# Designing a minibinder for a MarR family regulator

The target is a MarR family EPS-associated transcriptional regulator from Betaproteobacteria.

Target sequence: MASRQIHIKEDTDFRILRILQQNPEVSQRDLARELGMSLGGLNYCLKALIDKGFVKLSNYQNSKHKLKYVYVLTPSGLAQKVAMTGRFLKRKMQEHAALQQEIQELRQELSTTESCIAGSNPGVSVNQSDLDSNVDNDGVFSPDAGVSR

Starting binder: DDDDDDDDDIRFAKALFRYIIKNAGDSEISEFAFSQALSAYEYLKANGVKIDDSDLLRFVRFKAKYREQNQ

Structure prediction before any mutation:
Amino acid sequence: MASRQIHIKEDTDFRILRILQQNPEVSQRDLARELGMSLGGLNYCLKALIDKGFVKLSNYQNSKHKLKYVYVLTPSGLAQKVAMTGRFLKRKMQEHAALQQEIQELRQELSTTESCIAGSNPGVSVNQSDLDSNVDNDGVFSPDAGVSR
Amino acid sequence: DDDDDDDDDIRFAKALFRYIIKNAGDSEISEFAFSQALSAYEYLKANGVKIDDSDLLRFVRFKAKYREQNQ
């Protein structure tokens, strides 16, 4: 339980650092919108990242003599983002593998049901409309294999 | 536009400034924390934001503590 909550927080922090690396001039509103979080929640995460020394606010004066804040990764923030990249990718690959396994199990259950009915046609149109019978041997989900129903 | 980036930045700078100077009593003030408090202060002043007297007093004490650490 605690490790799952840590991964959710780390994934949020990673996504913040990733966007800031690509666009340090992003507005807080656009950053919150891209992450699907409230402005207050974003400010809390930004403050925590600044407190840890991973992000700094820098004053930038544009040609209109107006001072702007930009959010810049520090050297330690960049190093942290690099370390988090590997962990984030590993977690996403594990999620993908589990999803692939579940999809494969469901496809086999559906194929077993079709075999019991006898006369199923695995991918040729017969009278109809039922295209679910045939992409079993791919091992990969397909929109046509029964998702579009 | 209600969500002008400058208004959001002013609110965040105020909150960050106050947070850093209030939390300085426990341990040594890092160079990073000092620079971030200064950056927020300069941003607020440049935008004409009034900083109340209690926060100004905390900031004076914060700066004095940092100087003492680097004697």

All structures and binding effects described here are computer predictions, not laboratory measurements.

## Step 1

Q: What does D4P+D9N+N23K do to the starting binder?

A: It is predicted to strengthen binding and becomes the baseline. In the binder's first helix, Lys23 forms a salt bridge with target Asp51, where Asn23 had no steady partner. Binder Asn9 keeps the old aspartate's contacts with target Gln28 and Tyr69 but loses its hydrogen bond to Tyr71. Position 4 makes no lasting contact either way. The new charge pair may explain the gain, though this step does not isolate it.

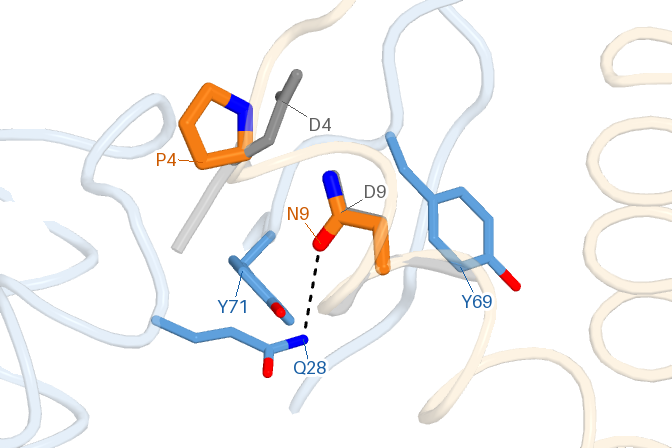
D9N and D4P near target Gln28, Tyr69 and Tyr71, with old side chains gray, new ones orange and target residues blue. Each close-up shows one of several predicted models, with close polar atoms joined by dashes; the discussion ignores those that don't recur across predictions.

## Step 2

Q: How does D5E+F32N+Q36A compare with the baseline?

A: It is predicted to destabilize the complex. In the binder's second helix, Phe32 lies against target Ile50, Gly53, Lys56 and Thr74. Asn32 trades most of that packing for backbone hydrogen bonds, while Ala36 lacks the glutamine's hydrogen bond to the target's Leu57 backbone. These losses probably outweigh the salt bridge that binder Glu5 gains with target Lys68.

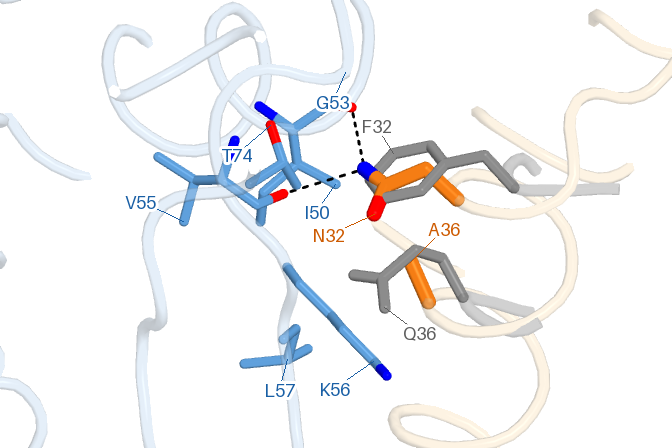
F32N and Q36A beside target Ile50, Gly53, Val55, Lys56, Leu57 and Thr74.

## Step 3

Q: What follows from D3Q+F12Y+Y19N?

A: The trio is predicted to be severely damaging, and no reliable complex emerges. In the baseline, binder Phe12 nestles among target Asn43, Leu46, Lys47, Ile50 and Leu57, while binder Tyr19 rests on target Lys47 and hydrogen-bonds to Asp51. Either ring could matter more than binder Asp3, which only grazes target Lys66.

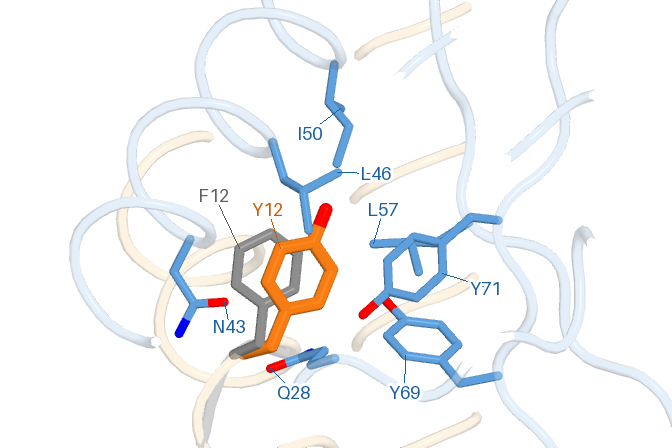
F12Y laid onto the earlier pose, near target Asn43, Leu46, Ile50 and Leu57.

## Step 4

Q: What is the effect of S35E?

A: It is predicted to be tolerated without benefit, so the baseline stays. Neither serine nor glutamate at this second-helix position holds a contact with the target.

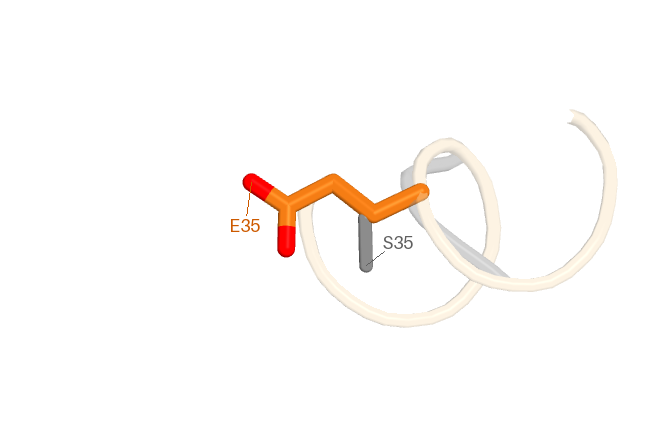
S35E, with no target residue close enough to draw.

## Step 5

Q: How does N9L+F32N+A46N fare?

A: It is predicted to weaken binding sharply, leaving no trustworthy pose. Leucine cannot form binder Asn9's side-chain hydrogen bond to target Gln28. Polar asparagines also replace binder Phe32 and Ala46, which packs against target Leu67. Any of these could contribute.

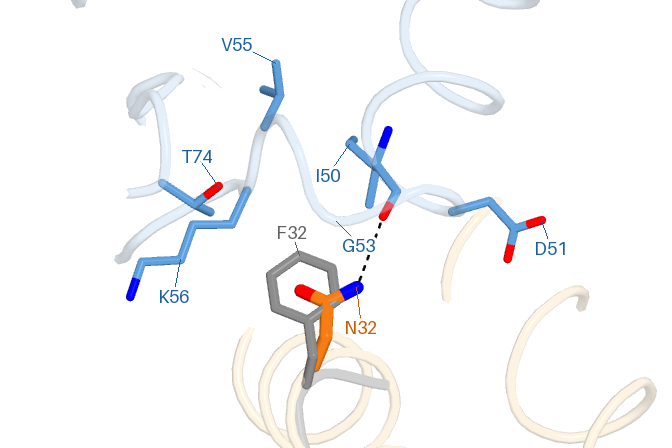
F32N near target Ile50, Gly53, Lys56 and Thr74.

## Step 6

Q: What happens with F12Y+F32M+S39G?

A: The combination is predicted to be damaging, and the binder docks differently. Its Tyr12 now meets target Gln21 and Val82, its Met32 lies on target Pro24, and its Gly39 lacks the serine's backbone hydrogen bond to target Asn59. The phenylalanines may help hold the original pose.

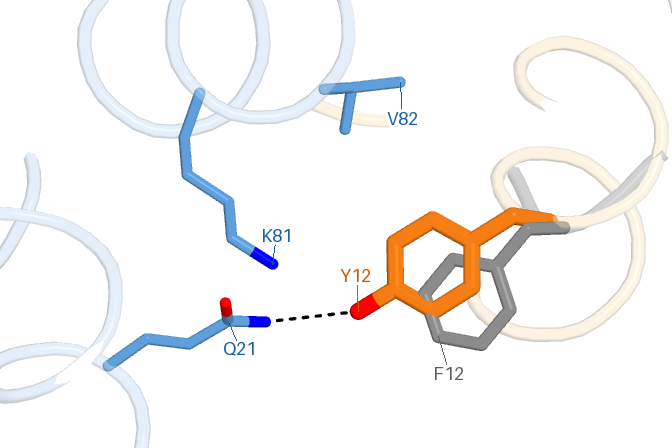
F12Y near target Gln21, Lys81 and Val82, with the old binder laid onto the new pose.

## Step 7

Q: What does D6L do?

A: Predicted binding is essentially unchanged, and the baseline stands. Binder Asp6 forms a salt bridge with target Lys66, whereas leucine finds no steady partner. That bridge seems to contribute little here.

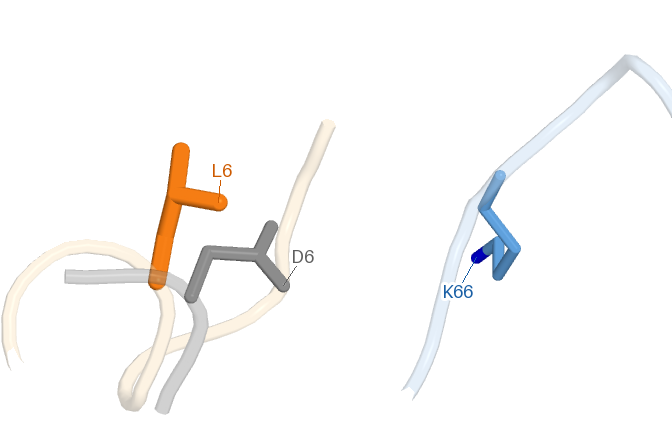
D6L beside target Lys66.

## Step 8

Q: What comes of F12T+Y19H+Y43L?

A: It is predicted to destabilize the complex greatly, with no dependable pose. Besides shrinking the binder's Phe12 and Tyr19, it removes the Tyr43 ring that covers target Leu67 and Tyr69. The smaller side chains probably cannot cover the same surface.

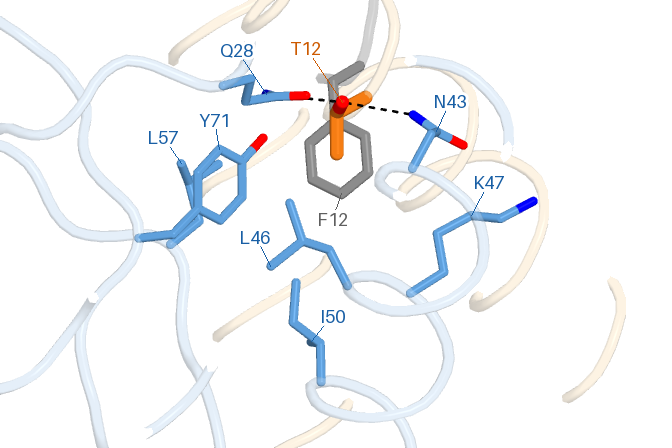
F12T among target Asn43, Leu46, Lys47, Ile50 and Leu57.

## Step 9

Q: How does S39A compare?

A: This change is predicted to be highly advantageous and joins the baseline. Binder position 39 keeps its backbone hydrogen bond to target Asn59. Elsewhere, binder Asp6 gains a salt bridge with target Lys68, Asn9 gains a backbone hydrogen bond with target Tyr69, and Phe12 exchanges target Leu57 for Tyr71. Alanine favors helices and has no hydroxyl to satisfy, which may help the binder settle, but the local contacts do not explain so large a gain.

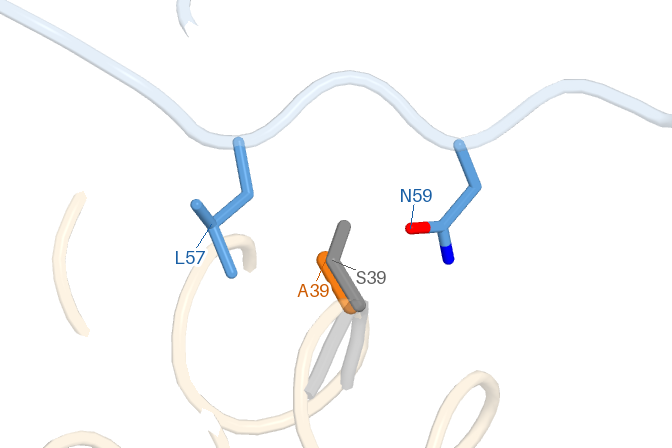
S39A beside target Leu57 and Asn59.

## Step 10

Q: What is the result of F12L+L16K+Y43V?

A: Binding is predicted to weaken drastically, and no credible pose remains. The binder loses its rings at 12 and 43, and charged lysine replaces its Leu16, which sits against target Ile50 and Leu57. That hydrophobic patch probably suits a charge poorly.

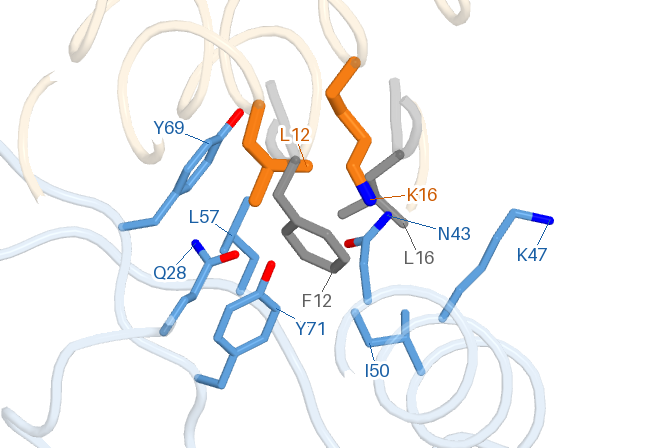
F12L and L16K near target Ile50, Leu57, Tyr69 and Tyr71.

## Step 11

Q: Where does F32L+Y43G+A46T lead?

A: It is predicted to weaken binding. Binder Leu32 keeps only target Lys56 from the phenylalanine's partners, and Gly43 merely brushes the target's Leu67 and Tyr69. Binder Thr46 still meets target Leu67, so lost aromatic packing is the likelier cause.

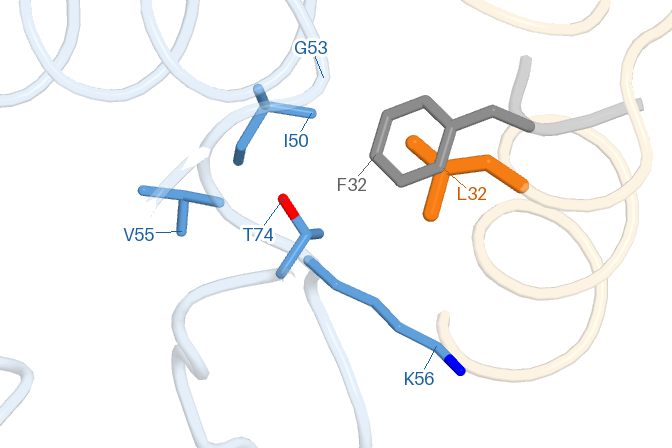
F32L near target Ile50, Gly53, Lys56 and Thr74.

## Step 12

Q: What about D5Q+A13V+F32L?

A: These changes are predicted to be very damaging. Binder Val13 gains packing on target Leu57, but Leu32 misses target Ile50, and Asn9 loses its hydrogen bond to target Gln28. Binder Gln5 skims target Ser27 as aspartate does, without the charge. The separate contributions are unclear.

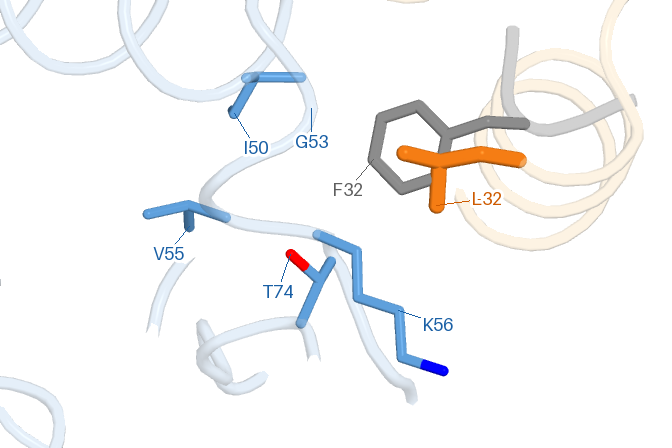
F32L beside target Ile50, Gly53, Val55, Lys56 and Thr74.

## Step 13

Q: How does F12V+F32H+A40M turn out?

A: The complex is predicted to be strongly destabilized. Binder Val12 reaches only target Asn43, leaving Leu46, Lys47, Ile50 and Tyr71 behind. Binder His32 hydrogen-bonds to the backbone of target Ile50 and Val55, and Met40 packs on target Leu57, but these apparently cannot make up for the missing phenylalanines.

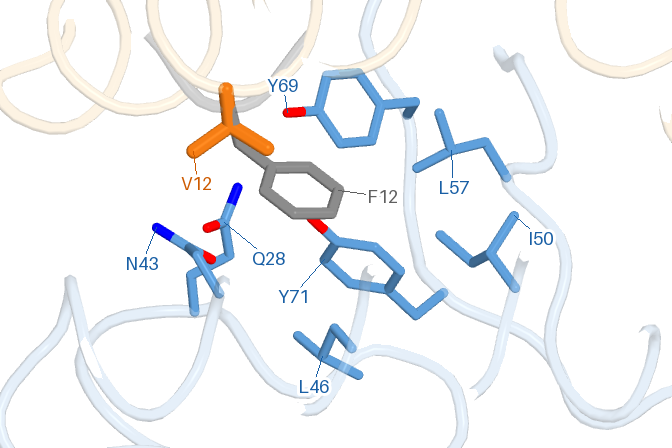
F12V near target Asn43, Leu46, Ile50 and Tyr71.

## Step 14

Q: What does K23D do?

A: It is predicted to weaken binding substantially. The salt bridge from binder Lys23 to target Asp51 disappears, and aspartate makes no steady contact. Like the original asparagine, it cannot pair with that negative charge, and it may also be repelled.

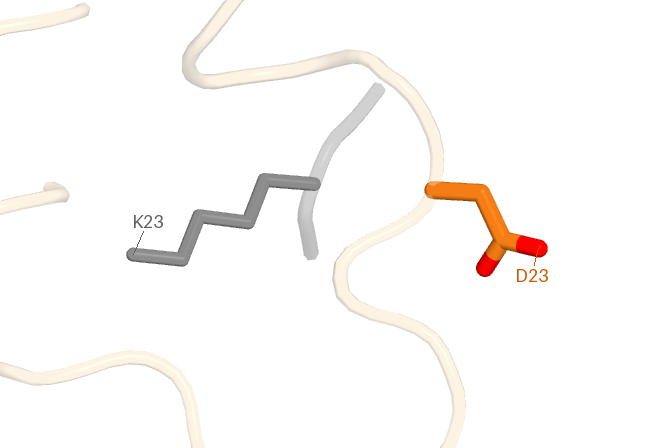
K23D with the old binder laid onto the new pose and no target residue near enough to draw.

## Step 15

Q: What is the effect of F12Y alone?

A: It is predicted to be severely damaging, yielding no reliable pose. Tyrosine adds only a hydroxyl to binder Phe12, suggesting that the site around target Leu46, Ile50 and Tyr71 lacks room or a partner for it. This change may also account for much of the loss in steps 3 and 6.

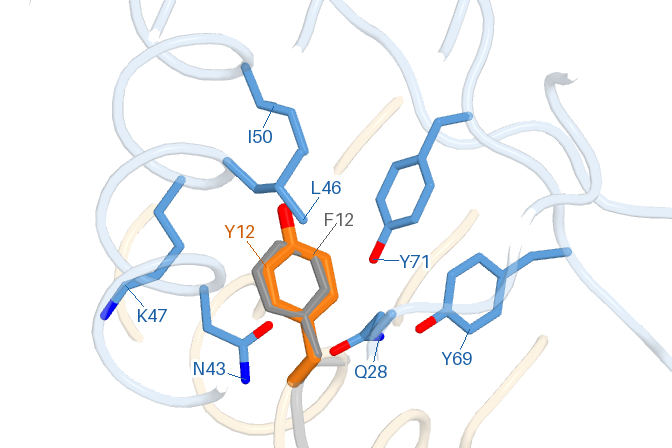
F12Y among target Asn43, Leu46, Lys47, Ile50 and Tyr71.

## Step 16

Q: How does D8W+F32V+A40Y fare?

A: It is predicted to destabilize the complex heavily, and the pose becomes uncertain. Tryptophan cannot keep binder Asp8's salt bridge with target Arg29, and valine offers less surface than binder Phe32. Tyrosine may also crowd the space between binder position 40 and target Leu57.

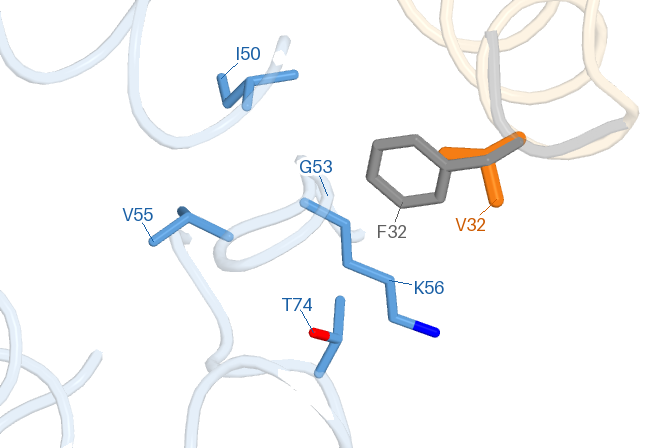
F32V laid onto the earlier pose, near target Ile50, Gly53, Lys56 and Thr74.

## Step 17

Q: What follows from D5N?

A: Binding is predicted to weaken greatly. Binder position 5 hardly meets target Ser27 before or after, so its own contacts do not explain this. However, the binder's Asp6 and Tyr43 lose target Lys68, and its Asn9 loses the backbone hydrogen bond with target Tyr69. The negative charge may help position this end of the helix.

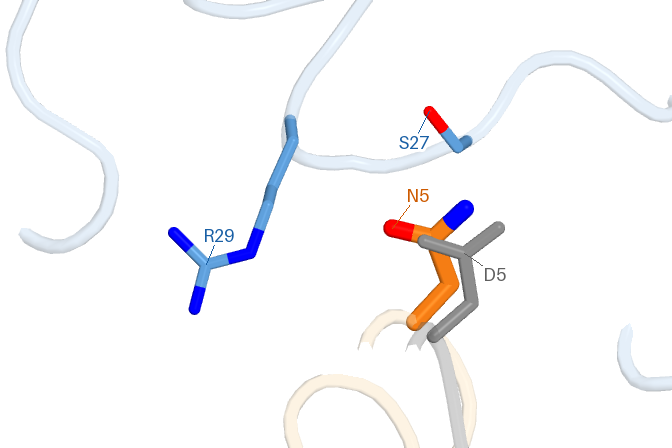
D5N near target Ser27 and Arg29.

## What this target wants

The best design overall comes from step 9. It carries D4P+D9N+N23K+S39A and is predicted to bind far better than the starting binder.

Final binder: DDDPDDDDNIRFAKALFRYIIKKAGDSEISEFAFSQALAAYEYLKANGVKIDDSDLLRFVRFKAKYREQNQ

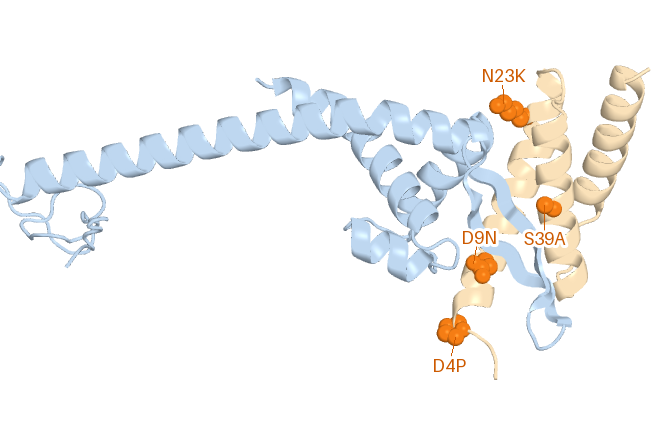
The final complex, with the target pale blue, the binder pale orange and side chains that differ from the start as orange spheres.

The predictions favor a hydrophobic center, with binder Phe12 against target Leu46, Ile50 and Tyr71. Binder Leu16 and Phe32 also cover target Ile50, Gln36 hydrogen-bonds to the target's Leu57 backbone, and Tyr19 and Tyr43 lie on target Lys47 and Leu67, respectively. Of these, only Phe12 is tested alone, so the case for the others is weaker.

Around that center, the predictions favor binder Lys23 opposite target Asp51, alanine at 39 near target Asn59, and aspartate at 5. Binder Asp8 and Asn9 supply polar contacts with target Arg29 and Gln28, while positions 6 and 35 each tolerate the replacement tried.

The predictions argue most clearly against tyrosine at binder position 12, aspartate at 23 and asparagine at 5. They also disfavor every combination tried that trades an interface ring for a smaller or more polar side chain.